Substitutions in an antibody Fv against a Geomonas sulfurtransferase

The target is a sulfurtransferase from Geomonas, possibly a single domain of it: MEPKELLERMKRNKGPVIVDVRTGLEFRRGHICGAHHAPTWKIFLGLAKLPADRGTELVVTCEHGPRAQITQKILHSRGYHNVTLLSGHMAGWRRSGMPVVK

The starting Fv, with heavy (H:) and light (L:) chains each numbered sequentially: VH: EVQLVESGGGLVKPGGSLKLSCAASGFTFSKSAMSWVRQSPEKRLEWVATIIQAIGEIYYPDSVKGRFTISRDNAKNTLYLQMSSLRSDDTAIYYCTRIKRGAAGASYWGQGTILTVSS VL: DIVVTQSPKFMSTSAGDRVSITCKARQDIDDLLNWYQQKPGQSPKLLIYRASNRHTGVPDRFTGSGSGTDFTLTISSVQSEDVADYFCQQVLDPETTFGAGTKLELK

Every structure and outcome here reflects a prediction model's view of the interface, and none is a laboratory measurement.

Q: Is H:Y59R with H:I99V predicted to enhance affinity, reduce it or leave it alone?

A: Reduce it. In the starting design, which is the current lead, H:Y59 in CDR-H2 grazes the target's W41, and H:I99 in CDR-H3 rests on the target's L45 (unprefixed residues are always the target's). The variant has no reliable pose. Either the new charge or the shorter hydrophobic side chain could be responsible.

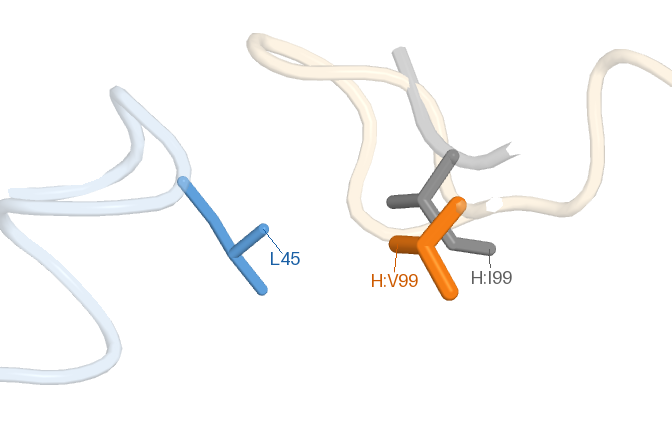
H:I99V beside L45, with the old side chain gray, the new one orange and target residues blue. Only one of the repeated predictions is pictured each time, with dashes for its possible hydrogen bonds; a bond that most other predictions lack is treated as absent in the text.

Q: Does L:L32F weaken or strengthen the modelled grip?

A: Neither, so the current lead stays. Leucine and phenylalanine both lie against L47 from this CDR-L1 position, and the variant adds packing between L:R50 and L47. Either hydrophobic side chain seems adequate.

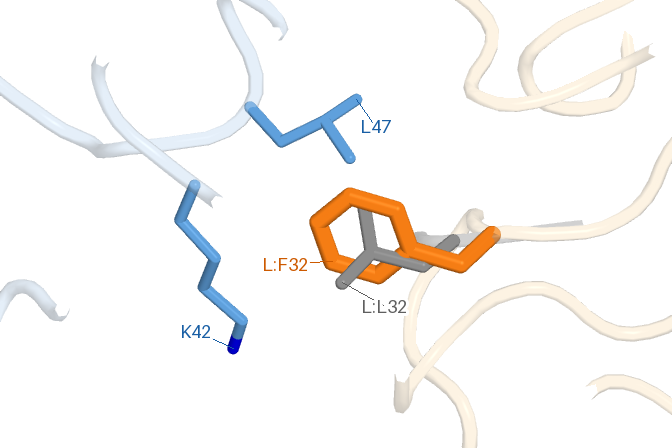
L:L32F with the target's K42 and L47.

Q: Does L:P94W improve predicted binding?

A: No, it is a regression. Tryptophan packs against W41 from CDR-L3, as proline did, and L:L92 gains a backbone hydrogen bond to K42. These contacts do not explain the loss, though the large ring may be awkward to accommodate.

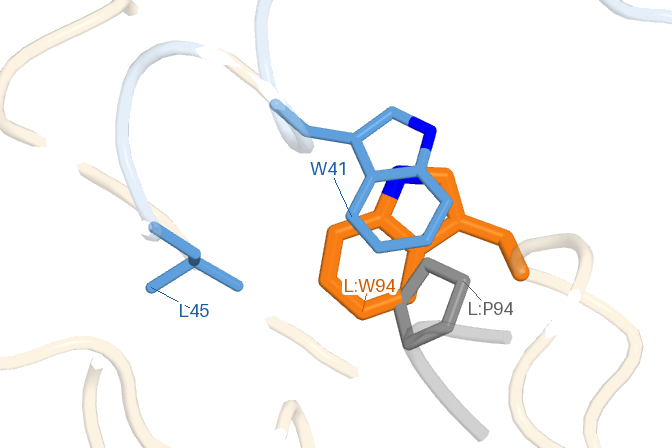
L:P94W with the target's W41 and L45.

Q: Would H:Y59G be expected to compromise the hold on the target?

A: Yes. The tyrosine only brushes W41, yet with glycine the model finds no convincing pose. The ring may support the shape of CDR-H2, which a flexible glycine could not do.

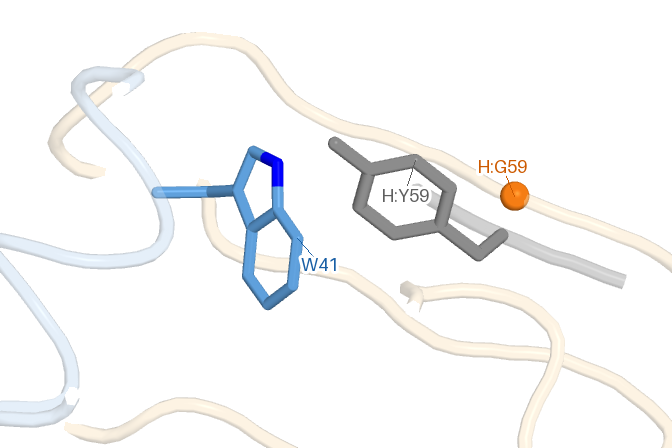
H:Y59G with the target's W41.

Q: Does H:G102L with L:D93V retain less predicted affinity than the current lead?

A: Yes, far less. H:G102 in CDR-H3 makes a backbone-to-backbone hydrogen bond with L45, while L:D93 in CDR-L3 skims W41. The variant cannot be placed with confidence. Leucine might disturb that close backbone approach, but its effect cannot be separated from the valine's.

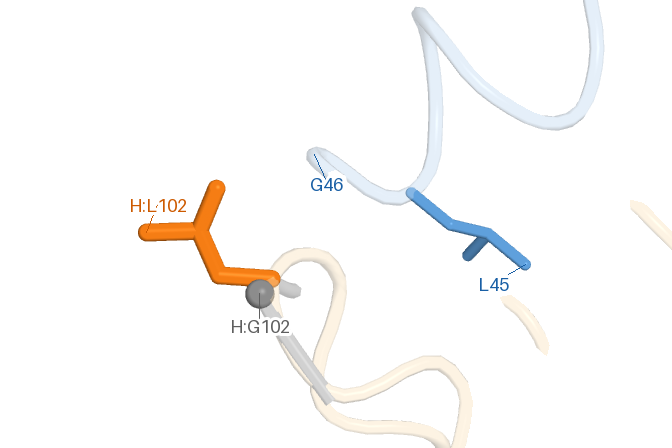
H:G102L laid onto the earlier design's pose, with the target's L45 and G46.

Q: How does the model classify H:I55R with H:R101N: affinity-enhancing, affinity-reducing or neutral?

A: Affinity-reducing, with no dependable pose. H:I55 in CDR-H2 nestles against T40, W41, F44 and I70, a largely nonpolar patch that probably suits arginine poorly. H:R101 in CDR-H3 lies along L45 and R78. Asparagine removes the like charge near R78 but also shortens the side chain that does the packing, so either substitution could contribute.

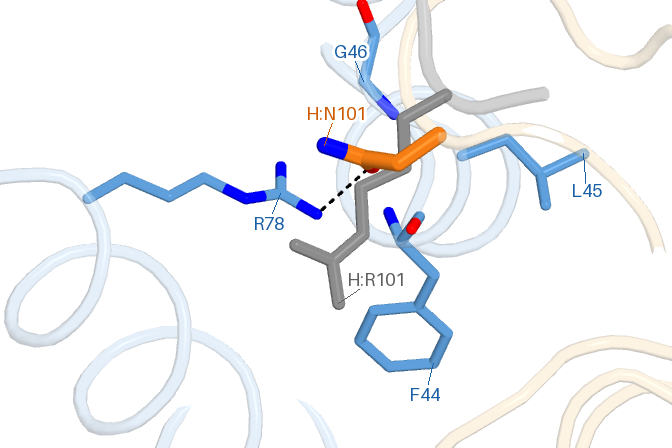
H:R101N with the target's F44, L45, G46 and R78.

Q: Is the grip predicted to be weaker or stronger with H:I99M and H:G102E?

A: Weaker. Glutamate keeps the backbone bond to L45 and adds contact with G46. Elsewhere, L:R50 meets L47 and L:L92 forms a backbone hydrogen bond to K42. Methionine, however, hardly reaches L45, where isoleucine packed. That lost hydrophobic contact may outweigh the gains, although neither substitution is tested alone.

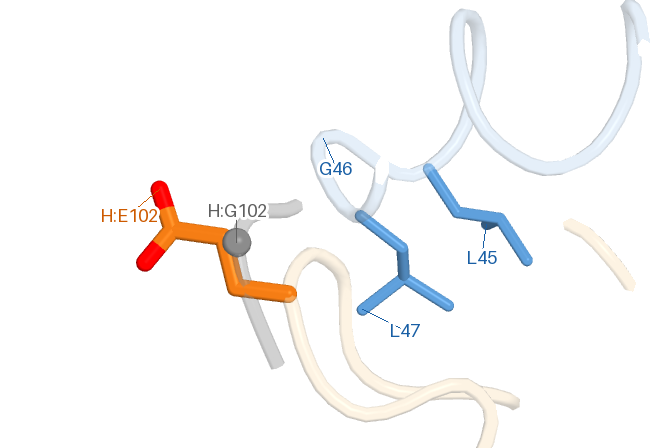
H:G102E with the target's L45, G46 and L47.

Q: Is H:I52A with H:G102A an improvement in computed binding?

A: No, it is a large regression, and no trustworthy pose emerges. H:I52 in CDR-H2 packs against F44, and alanine offers that ring much less surface. H:G102A also alters the residue that bonds to the backbone of L45, so the cause is ambiguous.

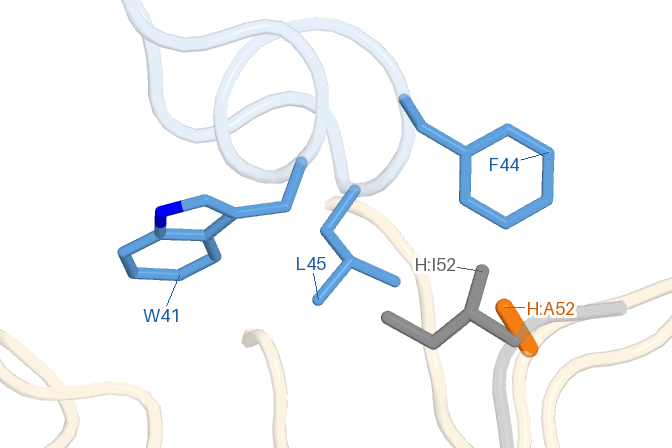
H:I52A laid onto the earlier design's pose, with the target's W41, F44 and L45.

Q: Would H:I52G likely compromise the modelled hold?

A: Yes, severely. Removing the side chain that meets F44 is enough by itself to leave the pose uncertain. This suggests that the isoleucine is a hydrophobic anchor.

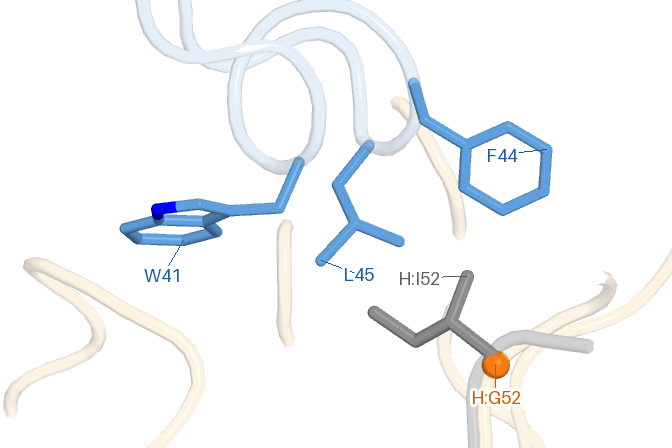
H:I52G laid onto the earlier design's pose, with the target's W41, F44 and L45.

Q: Is H:I52V with H:Y59R expected to retain less affinity than the current lead?

A: Yes, much less, and the model settles on no pose. Valine trims the side chain against F44, while arginine replaces the tyrosine near W41. H:Y59R also appears in an earlier losing pair, so valine alone cannot be blamed.

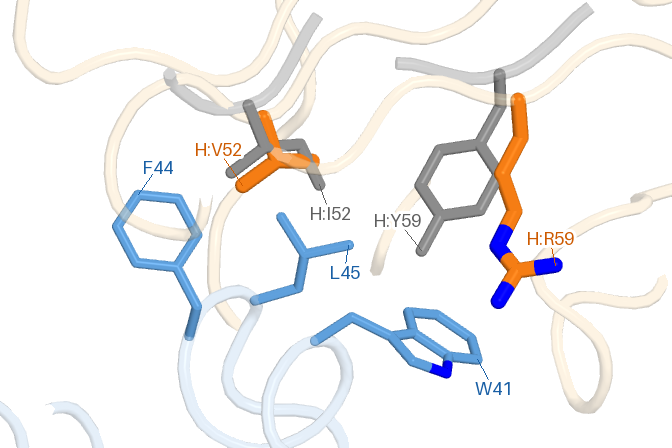
H:I52V and H:Y59R with the target's W41, F44 and L45.

Q: Is H:A54Q enhancing, reducing or neutral for predicted affinity?

A: Enhancing, and this variant becomes the current lead. Both alanine and glutamine contact F44 from CDR-H2. The longer, uncharged glutamine may cover more of the ring, though it finds no new partner.

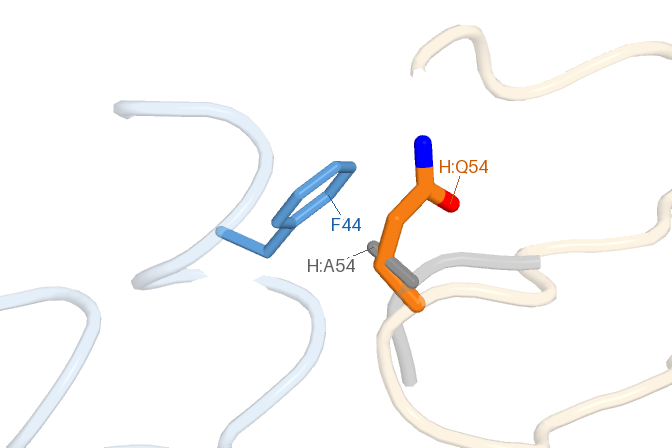
H:A54Q with the target's F44.

Q: Does H:I52W weaken or strengthen the predicted grip?

A: It weakens it greatly. Where isoleucine sat against F44, tryptophan yields no credible pose. Since both glycine and tryptophan fare badly, this site seems to need a particular size and shape as well as hydrophobicity.

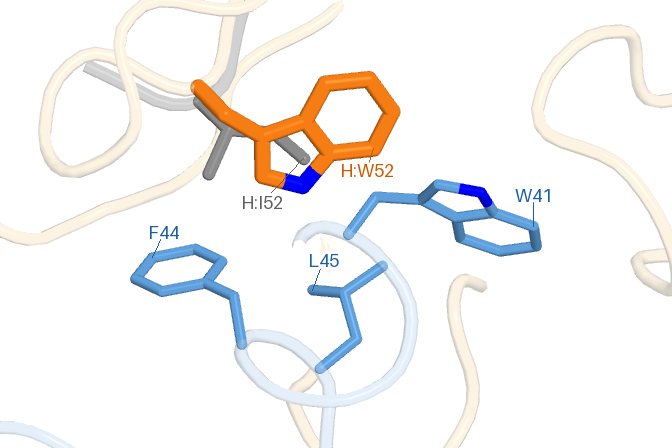
H:I52W with the target's W41, F44 and L45.

Q: Does H:Q54D improve modelled binding?

A: No, it is a step back. Aspartate still contacts F44, but it is shorter and negatively charged, which plausibly suits an aromatic face less well than glutamine does.

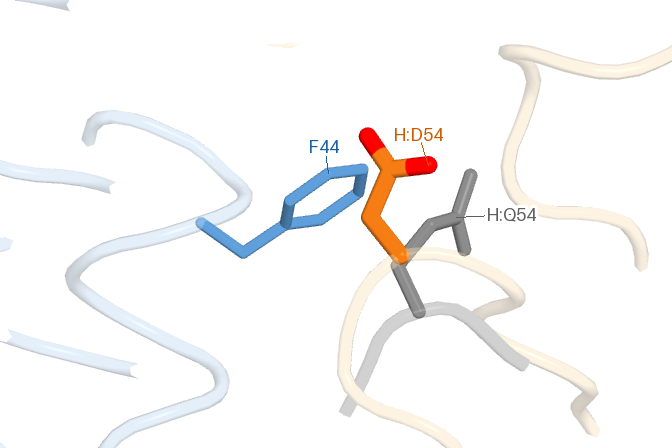
H:Q54D with the target's F44.

Q: Is L:V91Q predicted to compromise the hold?

A: No, the hold stays about the same, and the current lead is kept. Valine in CDR-L3 only grazes W41 and L47. Glutamine packs against W41, but L:L32 loses its packing on L47, so the two changes may cancel.

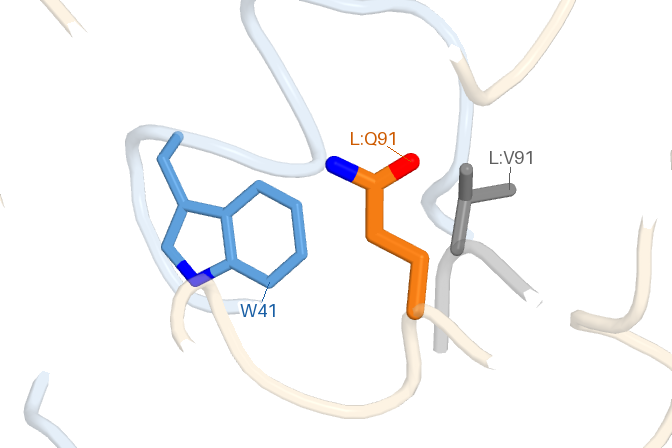
L:V91Q with the target's W41.

Q: Does L:L92E retain less computed affinity than the current lead?

A: No, it holds far more and takes over as the current lead. Leucine at this CDR-L3 position makes only glancing contact with W41 and K42, whereas glutamate forms a salt bridge with K42. A polar side chain probably suits the lysine's surroundings better than a greasy one.

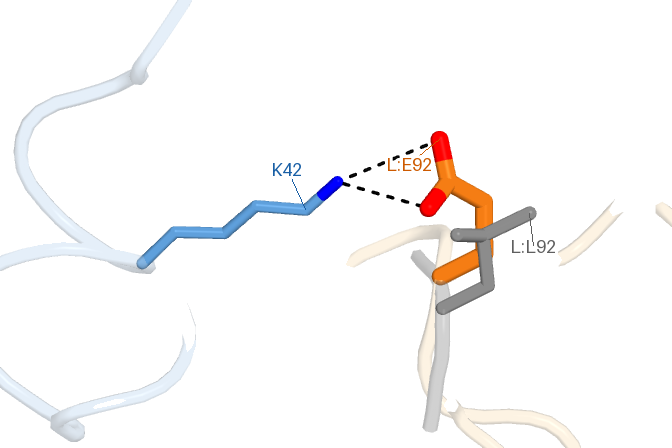
L:L92E with the target's K42.

Q: Which predicted category fits H:A104G with L:P94I: affinity-enhancing, affinity-reducing or neutral?

A: Affinity-enhancing, and both substitutions enter the current lead. H:A104 in CDR-H3 packed against L47, while glycine just brushes L45 and L47. Isoleucine takes over from proline against W41. It may fit that ring better, or glycine may let its loop relax, but neither can be credited separately.

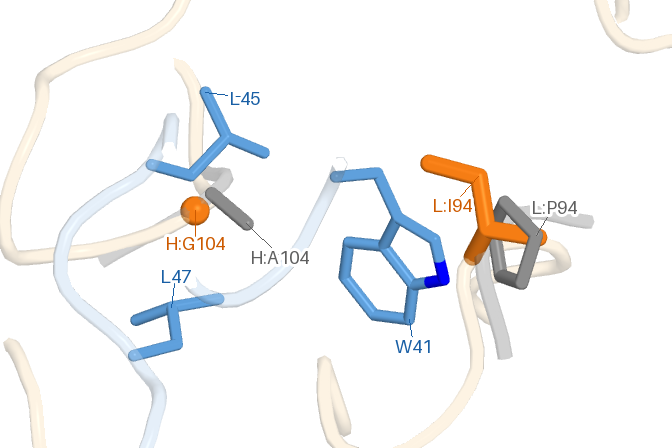
H:A104G and L:P94I with the target's W41, L45 and L47.

Q: Does L:E92S loosen or tighten the modelled grip?

A: Neither, so glutamate stays. In the current lead, L:E92 has both a salt bridge and a backbone hydrogen bond to K42, and serine keeps only the latter. The salt bridge thus appears dispensable here, and the earlier gain may owe more to replacing leucine with a polar residue.

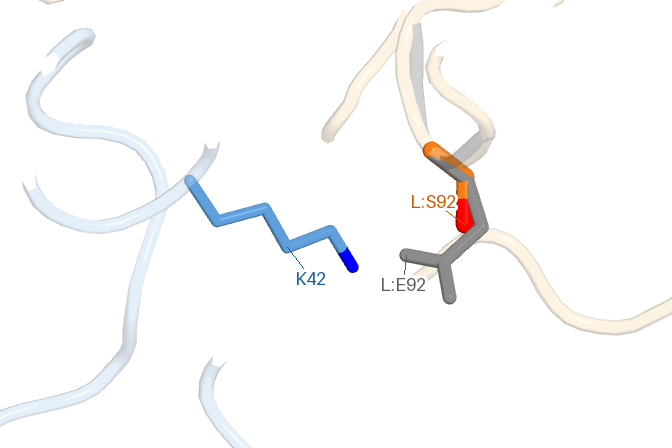
L:E92S with the target's K42.

Q: Does H:E57D with L:D93Q improve predicted binding?

A: No, it is a regression, and the current lead stands. H:E57 in CDR-H2 lightly touches T40, W41 and R67, while the shorter aspartate reaches only W41. L:D93 and its replacement both skim W41. Moving an acid away from R67 or losing the light-chain charge could matter, but such faint contacts leave the cause unclear.

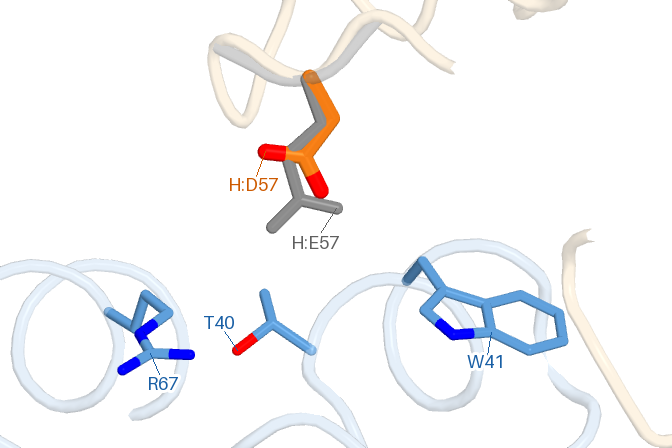
H:E57D with the target's T40, W41 and R67.

The best design carries H:A54Q, H:A104G, L:L92E and L:P94I. It has a confidently modelled interface and is predicted to bind far better than the start.

Its sequences are: VH: EVQLVESGGGLVKPGGSLKLSCAASGFTFSKSAMSWVRQSPEKRLEWVATIIQQIGEIYYPDSVKGRFTISRDNAKNTLYLQMSSLRSDDTAIYYCTRIKRGAGGASYWGQGTILTVSS VL: DIVVTQSPKFMSTSAGDRVSITCKARQDIDDLLNWYQQKPGQSPKLLIYRASNRHTGVPDRFTGSGSGTDFTLTISSVQSEDVADYFCQQVEDIETTFGAGTKLELK

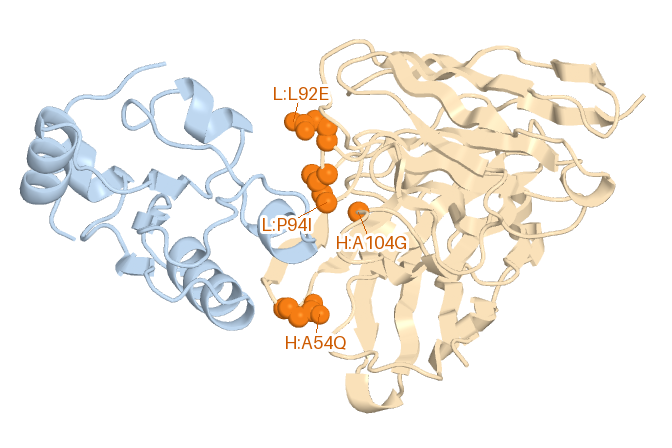
The final complex, with the target pale blue, the binder pale orange and side chains that differ from the start as orange spheres.

The predictions favor a binder that covers the target's helical W41, F44 and L45 with medium-sized hydrophobic side chains. H:I52 meets F44, H:I55 spans T40, W41, F44 and I70, H:I99 meets L45, and L:I94 meets W41. Uncharged glutamine is the preferred residue among those tried at H:54, beside F44. H:R101 lies along L45 and R78 despite the like charge, and H:G102 bonds to the backbone of L45, though neither is changed alone.

On the light chain, the predictions favor a polar residue at L:92 facing K42, with glutamate and serine about equal. Leucine or phenylalanine serves at L:32 against L47, and L:D30 supplies a salt bridge to K49 that no variant tests.

They disfavor glycine or tryptophan at H:52, aspartate at H:54, tryptophan at L:94 and glycine in place of H:Y59, light as its contact is. Around this target's hydrophobic patch, a suitable size and shape appear to count for more than extra bulk or extra contacts.